The antibody Fv considered here covers a mixed surface of the bacterial flagellar protein FlbT, where helices, strands and loops present hydrophobic side chains among charged and polar ones.

Target: MSRSINLSLRGQERIFINGAVLRVDRKVTIELLNDATFLLEAHVLQVEQAKTPLRQLYFIAQAMLIDPSNAGQVRQAYDKVEQAILDQTPDRPVVAALAAARDLLNRGRPFEVLRMLRGVFEPEDAPSRPNSNSLTHQVA

Starting design: VH: QITLKESGPTLVKPTQTLTLTCTVSGFTFYFLGDHWIRQPPGKALEWLGVIQSNGNTKYNAAFMSRLTITKDNSKNQVVLTMNNMDPVDTATYYCARAAIFLLYAAYWGQGTLVTVSS VL: DIQMTQSPSSLSASVGDRVTITCKASQDISHLLAWYQQKPGKAPKLLIYDASRRFTGVPDRFSGSGYGTDFTFTISSLQPEDIATYFCQQAYSSPWTFGQGTKLEIK

Folding the sequences together gives this model.
Amino acid sequence: MSRSINLSLRGQERIFINGAVLRVDRKVTIELLNDATFLLEAHVLQVEQAKTPLRQLYFIAQAMLIDPSNAGQVRQAYDKVEQAILDQTPDRPVVAALAAARDLLNRGRPFEVLRMLRGVFEPEDAPSRPNSNSLTHQVA
Amino acid sequence: QITLKESGPTLVKPTQTLTLTCTVSGFTFYFLGDHWIRQPPGKALEWLGVIQSNGNTKYNAAFMSRLTITKDNSKNQVVLTMNNMDPVDTATYYCARAAIFLLYAAYWGQGTLVTVSS
Amino acid sequence: DIQMTQSPSSLSASVGDRVTITCKASQDISHLLAWYQQKPGKAPKLLIYDASRRFTGVPDRFSGSGYGTDFTFTISSLQPEDIATYFCQQAYSSPWTFGQGTKLEIK
Repeated sequence: MSRSINLSLRGQERIFINGAVLRVDRKVTIELLNDATFLLEAHVLQVEQAKTPLRQLYFIAQAMLIDPSNAGQVRQAYDKVEQAILDQTPDRPVVAALAAARDLLNRGRPFEVLRMLRGVFEPEDAPSRPNSNSLTHQVA
Repeated sequence: QITLKESGPTLVKPTQTLTLTCTVSGFTFYFLGDHWIRQPPGKALEWLGVIQSNGNTKYNAAFMSRLTITKDNSKNQVVLTMNNMDPVDTATYYCARAAIFLLYAAYWGQGTLVTVSS
Repeated sequence: DIQMTQSPSSLSASVGDRVTITCKASQDISHLLAWYQQKPGKAPKLLIYDASRRFTGVPDRFSGSGYGTDFTFTISSLQPEDIATYFCQQAYSSPWTFGQGTKLEIK
């Protein structure tokens, strides 16, 4: 890891780090000093939230991050859903985000895939989103 | 969407072994754990045990001597085996899956009635 | 094992009423408590986890509070579709244990 990463958690919020699920009892900032697989609770998509193709793609990418033992099979599902989205001629920001996400996925960086996909979720009921430094963070 | 479905309903004689299969369909990507939980008629739910994605199990000590939970990822199945059944084991049996990062069972099967009588 | 005791065992209320159900643990369980809804012949549905947090897709009329041994579940404005049995569950220690349930009816 060439740069450290700061992660902010609110009280009682959970984080996945390298196979462990941790919970904090108060607001904290955690600095990751080397490589780790992580996912903030605020960025978790539960299965009933995966109602659109983009959210389904996010859910699949999330599964690769959390349970890498099935990554090959899960990657095939990712590729199928991605192609189905592209076949519907999506807007240019979505196409660009999918291309960036595929490149990140090929380089083994699934956390950044999730950030990329969140940037192109269509707004529906809950417009709040995590504070992030994303190049493609857009709300459709 | 995720669907869990228990096999059965099942009639079992006392002392026989119960085997229930939970089949998971839909978004079946397995994360944190599948649980078996039962509800005797008119009584509270009873937790039997859990199998995690890596195959590790934990059982309720009250049932541990006769209880086994296994899984078959190629068939998306979780199997409960319970030896030496007794009429007091008559209940509706549920399989359930934990929500991501939550330690609570969020996705439940419809349940299956198991009757133990001669 | 940690015993979970619910009160009341049954409850009748009108549409629009505020409904309150309580759950008491036999020992301190911190905030590791969930509330479930179960309609007849249906699977349980997770509503509240960690005593006060709504699970995804759960309407905001459902809420919970409490810490330690005493917990409260509230429906702020009862709707006709809320007819069900409600029960609590502790996740503090193995084995998980459940309250006996509260049957909620509309009068």

All structures here are computed, and every statement about binding comes from a prediction rather than a measurement. The prefixes H: and L: mark the antibody's heavy and light chains, each numbered sequentially; unprefixed residues belong to FlbT. Each mutant is made from, and compared with, the best design so far.

## Mutant 1

When H:Phe31Val and L:Arg53Thr are introduced, the predicted complex is about as tight as before. H:Val31 gives up packing against Phe59, while L:Thr53 loses a salt bridge to Glu41 and a hydrogen bond to the Gln12 backbone. Removing a positive charge near Arg14 may compensate. The starting design is kept.

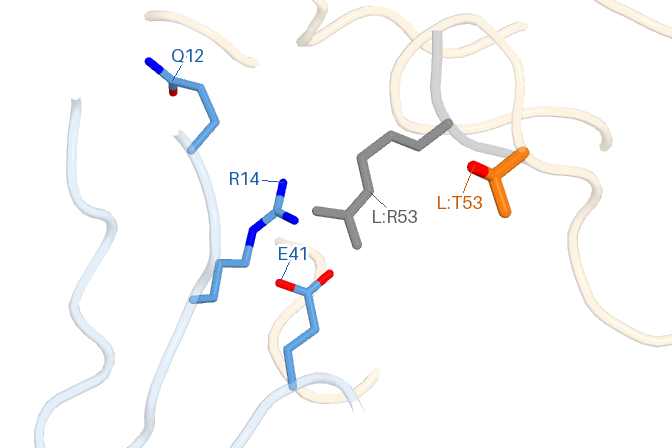
L:Arg53Thr is shown with the old side chain gray, the new one orange, and target residues Gln12, Arg14 and Glu41 blue. The close-ups each come from a single predicted structure, whose polar contacts are dashed; the description keeps to bonds found in a majority of the models.

## Mutant 2

Carrying H:Phe31Lys and H:Leu102Ile, the modelled complex appears more stable. In CDR-H1, H:Lys31 trades packing on Phe59 for a salt bridge to Asp67, and neighboring H:Tyr30 gains a hydrogen bond to the Phe59 backbone. H:Ile102 loses contact with Arg14. The charge pair plausibly anchors CDR-H1, although neither mutation is tested alone. Both are carried forward.

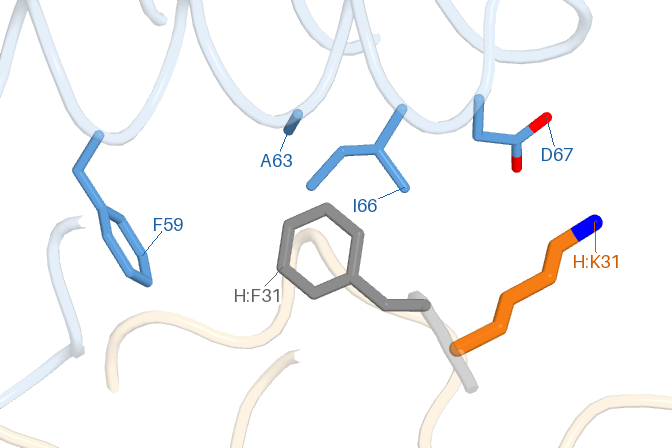
H:Phe31Lys is shown with Phe59, Ala63, Ile66 and Asp67.

## Mutant 3

Swapping in H:Tyr30Phe and L:His31Ala is predicted to leave a weaker binder. Without its hydroxyl, H:Phe30 still meets Phe59 but loses hydrogen bonds to Gln62 and the backbone of Phe59 and Ala63. L:Ala31 forfeits hydrogen bonds to Gln12 and Arg23. Either polar loss could be responsible.

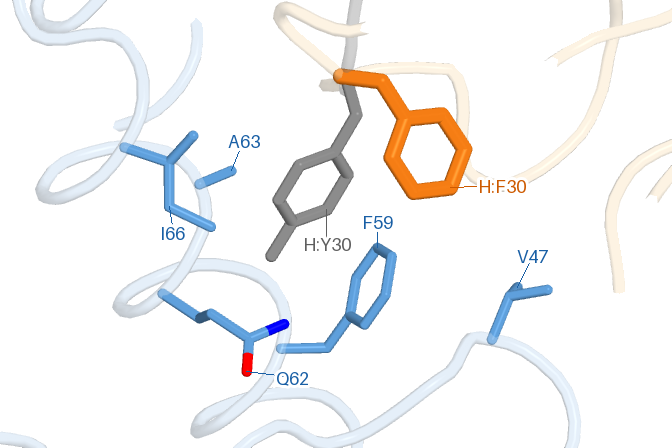
H:Tyr30Phe is shown with Phe59, Gln62, Ala63 and Ile66.

## Mutant 4

The computed affinity of the mutant with H:Lys31Tyr and L:Arg53Tyr is far lower. Neutral tyrosines cannot keep the salt bridges to Asp67 and Glu41, the antibody shifts, and H:Tyr30 loses hydrogen bonds. Since mutant 1 tolerates losing L:Arg53, the missing lysine or the bulky new rings are likelier causes.

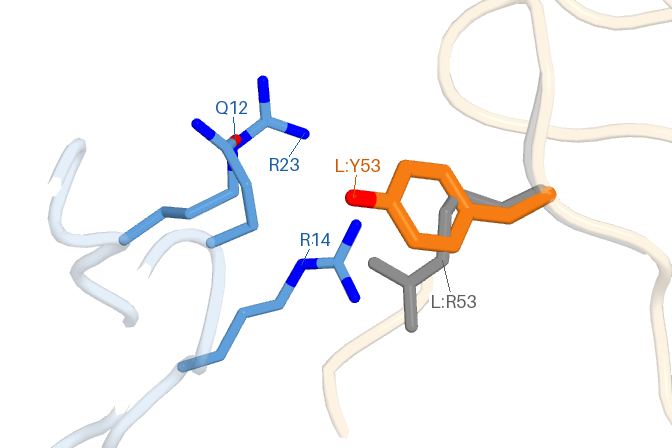
L:Arg53Tyr is shown near Gln12, Arg14 and Arg23, with the old binder laid onto the new pose.

## Mutant 5

When H:Phe27Leu and H:Gln52Thr are introduced, the predicted complex is tighter. The smaller H:Leu27 keeps the hydrophobic contacts with Val47 and Phe59 but no longer reaches Gln56. Neither H:Gln52 nor H:Thr52, in CDR-H2, steadily touches FlbT. The contacts do not explain the gain. Both mutations are retained.

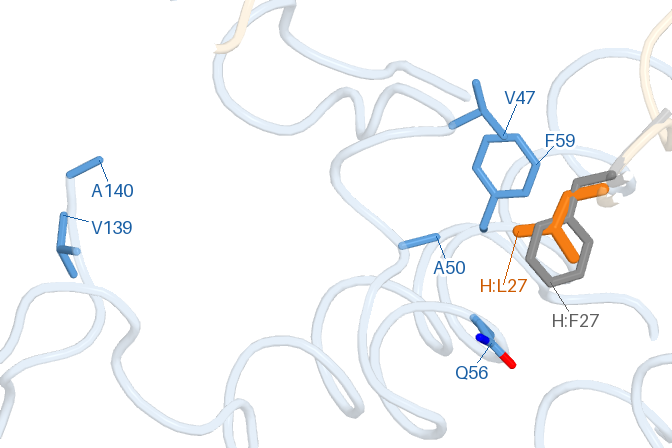
H:Phe27Leu is shown with Val47, Ala50, Gln56 and Phe59.

## Mutant 6

Carrying H:Tyr30Arg, H:Ala99Gly, L:Tyr49Trp and L:Thr56Asn, the modelled complex appears far less stable. H:Arg30 exchanges the tyrosine's contacts along the helix for bonds to Asp67 and Asn70, and framework residue L:Trp49 loses the hydrogen bond to Glu41. The antibody shifts, drawing H:Phe29 away from Ile60, Val74 and Ala77. The new bonds apparently cannot repay these losses.

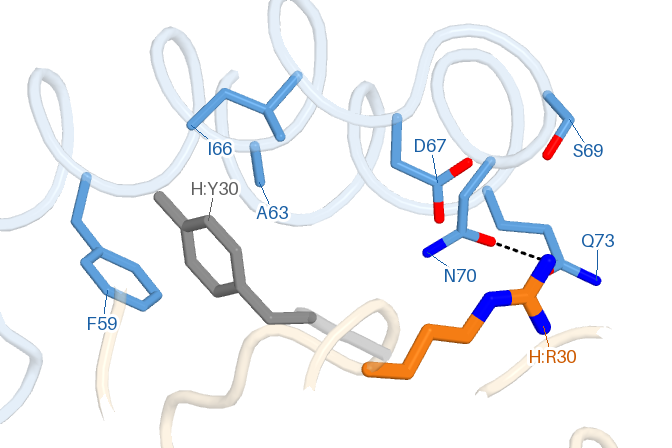
H:Tyr30Arg is shown with Phe59, Ala63, Asp67 and Asn70.

## Mutant 7

Swapping in H:Leu27Phe and H:Leu103Glu is expected to weaken binding. H:Phe27 touches the same residues as the leucine, and H:Glu103 in CDR-H3 adds salt bridges to Arg14 and Arg23. However, H:Phe29 again leaves Ile60, Val74 and Ala77, suggesting that this hydrophobic packing outweighs the added charge pairs.

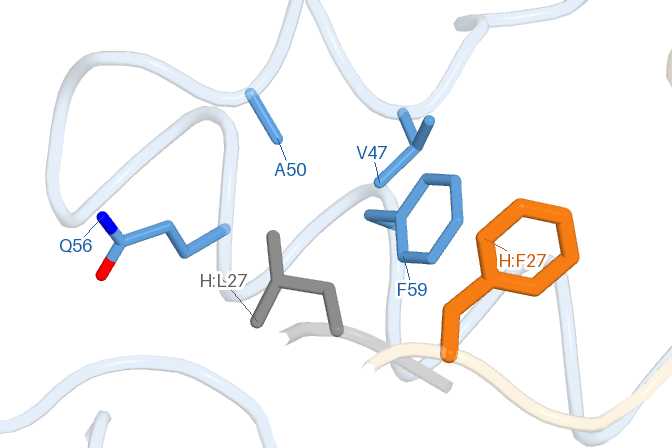
H:Leu27Phe is shown with Val47, Ala50, Gln56 and Phe59.

## Mutant 8

With L:His31Glu and L:Phe55His, the computed affinity is much lower. L:Glu31 forms a salt bridge to Arg23 but abandons Gln12, and L:His55 only grazes Glu48, against which the phenylalanine rested. Across the interface, H:Tyr30 loses its hydrogen bonds to the target backbone, so part of the cost may be indirect.

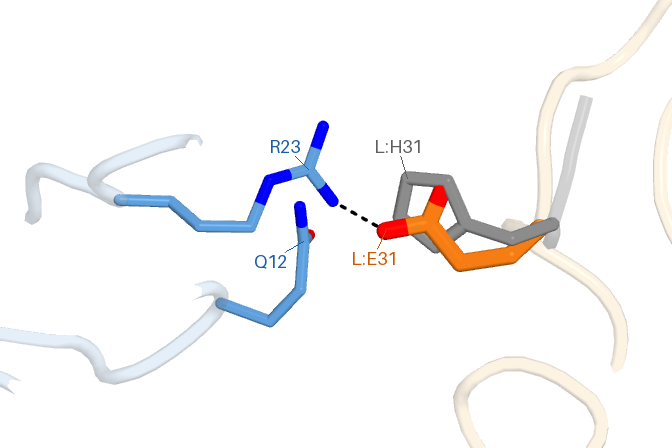
L:His31Glu is shown with Gln12 and Arg23.

## Mutant 9

When L:Leu32Trp and L:Asp50Gln are introduced, the predicted complex is far weaker. The antibody cannot be placed reliably, so its new contacts are unknown. Glutamine lacks the charge that pairs L:Asp50 with Arg14 and Arg23, and tryptophan may crowd a site where leucine only brushes Arg23.

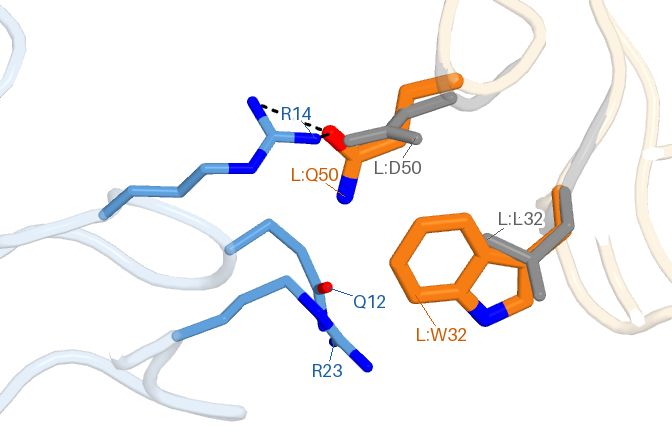
L:Asp50Gln and L:Leu32Trp are shown with Gln12, Arg14 and Arg23.

## Mutant 10

Carrying H:Phe29Arg and L:Asp50Pro, the modelled complex appears far less stable, and its geometry is uncertain. Arginine probably suits the nonpolar patch of Phe59, Ile60, Val74 and Ala77 poorly, because burying a charge is costly. Proline removes the acidic partner of Arg14 and Arg23 and may distort CDR-L2.

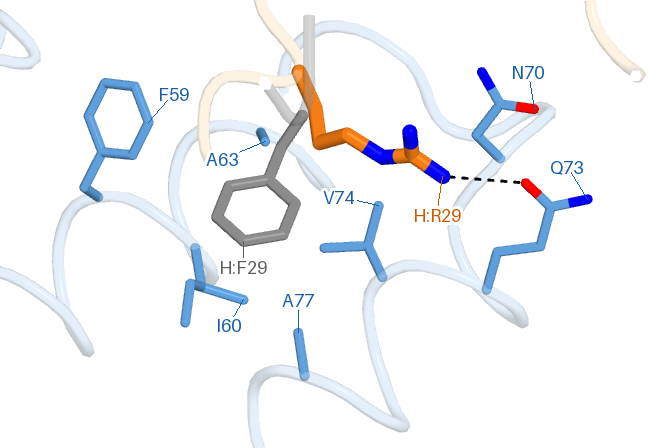
H:Phe29Arg is shown with Phe59, Ile60, Val74 and Ala77.

## Mutant 11

Swapping in H:Gly33Pro, H:Thr52Gln, H:Leu103Glu and L:Leu32Gly is predicted to give a stronger binder. None of the new residues contacts FlbT steadily, not even H:Glu103, which forms salt bridges in mutant 7. Elsewhere, H:Phe101 gains packing on Leu39 and L:Tyr49 on Arg14. The benefit may come indirectly from loop shape. All four are carried forward, restoring the original H:Gln52.

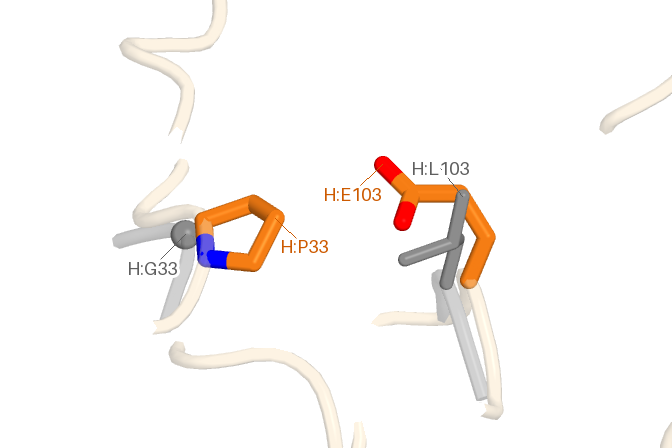
H:Leu103Glu and H:Gly33Pro are shown, with no target residue close enough to draw.

## Mutant 12

The computed affinity of the mutant with H:Phe101Leu and L:Asp50Leu is lower. H:Leu101 still lies against Phe16, Val21, Leu39 and Val44, but loses Ile66 and a backbone hydrogen bond to Arg14. L:Leu50 replaces its predecessor's salt bridges with contacts to Arg10, Gln12 and Glu13, probably a poor exchange on this basic surface.

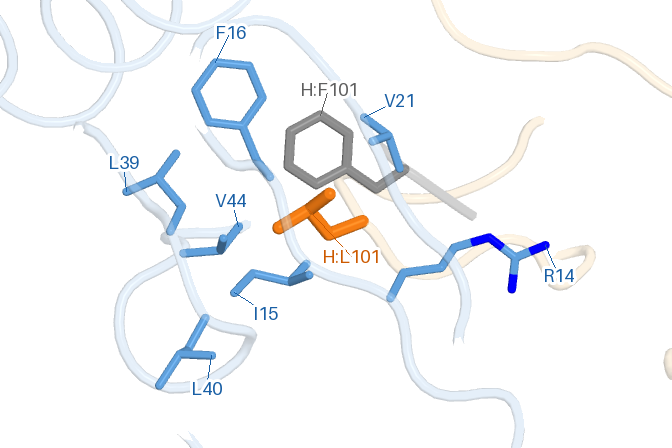
H:Phe101Leu is shown with Arg14, Phe16, Val21, Leu39 and Val44.

## Mutant 13

When H:Ala99Thr and H:Tyr107Met are introduced, the predicted complex is weaker. H:Thr99 turns a glancing contact with Gln46 into a hydrogen bond. H:Met107 keeps Val47 but, lacking the ring and hydroxyl, neither packs against nor bonds to Glu48. That loss may exceed the gain.

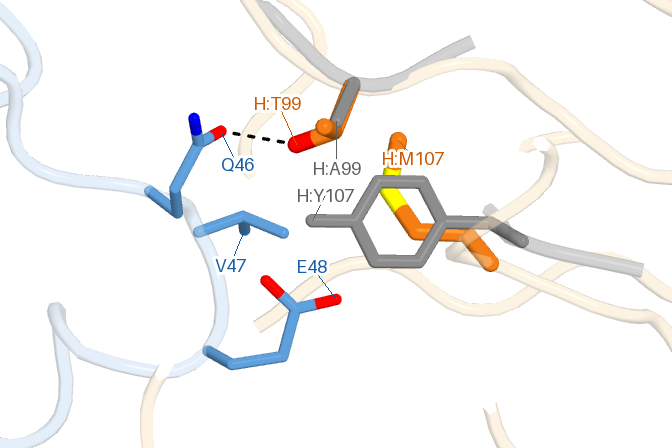
H:Tyr107Met and H:Ala99Thr are shown with Gln46, Val47 and Glu48.

## Mutant 14

Carrying H:Phe29Ile and H:Tyr104Glu, the modelled complex appears less stable. H:Ile29 keeps Phe59 and Ile60 and adds Ala63, but falls short of Val74 and Ala77, suggesting that reach matters as well as hydrophobicity. H:Glu104 loses only a marginal contact with Arg14, though it could also affect its loop.

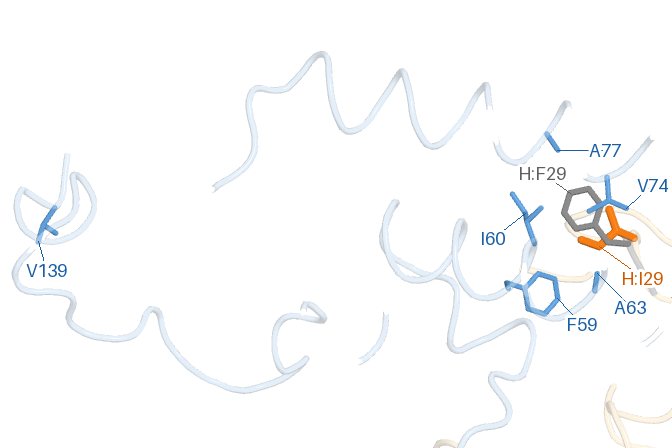
H:Phe29Ile is shown with Phe59, Ile60, Ala63, Val74 and Ala77.

## Mutant 15

Swapping in H:Lys31Asn, H:Ile100Trp, H:Ile102Thr and L:Phe55Arg is expected to leave a much weaker binder. L:Arg55 gains a salt bridge to Glu48, but H:Asn31 loses the one to Asp67. The bulky H:Trp100 meets Ile66 instead of Phe59, and H:Phe29 and H:Tyr30 both lose contacts. A loosened CDR-H1 is a plausible cause.

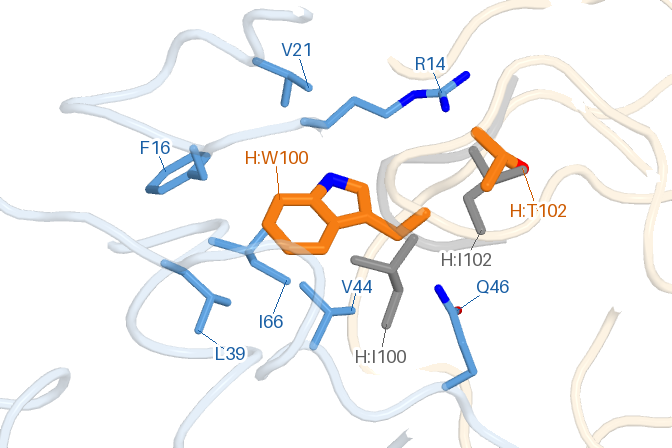
H:Ile100Trp and H:Ile102Thr are shown with Arg14, Val44, Gln46 and Ile66.

## Mutant 16

With H:Ile100Gln and L:His31Ser, the computed affinity is far lower. H:Gln100 keeps its backbone hydrogen bond to Gln46 but exchanges Phe59 for Ile66, bringing a polar amide among nonpolar groups. L:Ser31 still bonds to Gln12 without packing against it. Because these hydrogen bonds survive, poorer packing is the likelier explanation.

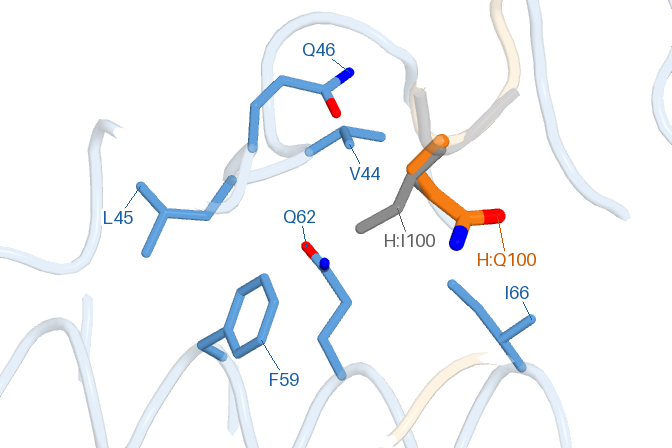
H:Ile100Gln is shown with Val44, Gln46, Phe59 and Ile66.

## What FlbT asks of a binder

Mutant 11 is the best design overall and is predicted to bind far better than the start. It carries H:Phe27Leu, H:Phe31Lys, H:Gly33Pro, H:Leu102Ile, H:Leu103Glu and L:Leu32Gly.

Final design: VH: QITLKESGPTLVKPTQTLTLTCTVSGLTFYKLPDHWIRQPPGKALEWLGVIQSNGNTKYNAAFMSRLTITKDNSKNQVVLTMNNMDPVDTATYYCARAAIFIEYAAYWGQGTLVTVSS VL: DIQMTQSPSSLSASVGDRVTITCKASQDISHGLAWYQQKPGKAPKLLIYDASRRFTGVPDRFSGSGYGTDFTFTISSLQPEDIATYFCQQAYSSPWTFGQGTKLEIK

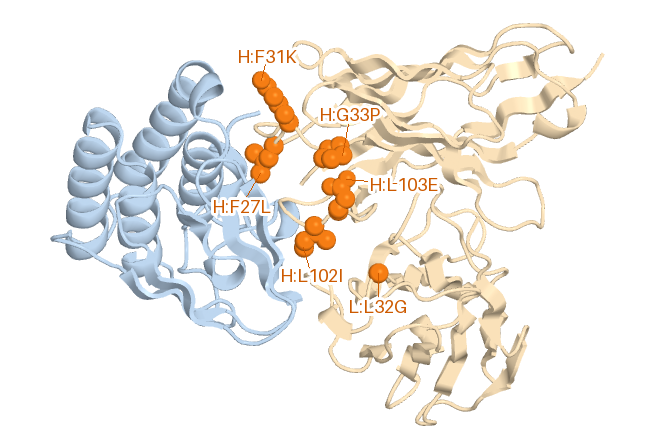
The final complex is shown with FlbT pale blue, the antibody pale orange, and side chains that differ from the start as orange spheres.

Because every mutant combines mutations, preferences at single positions are inferences. In CDR-H1, the predictions favor H:Leu27 against Val47 and Phe59, aromatic H:Phe29 reaching Val74 and Ala77, H:Tyr30 hydrogen bonding to the helix, and positive H:Lys31 opposite Asp67. In CDR-H3, they favor hydrophobic H:Ile100 and H:Phe101 around Val44, with H:Tyr107 bonding to Glu48. In the light chain, they favor acidic L:Asp50 facing Arg14 and Arg23, supported by the rings of L:His31, L:Tyr49 and L:Phe55.

The predictions disfavor shrinking the hydrophobic anchors or making them polar, adding bulk at H:Ile100, and removing the charge of H:Lys31 or L:Asp50. They also weigh against new salt bridges that come with the loss of H:Phe29 packing on Val74 or of the H:Tyr30 hydrogen bonds.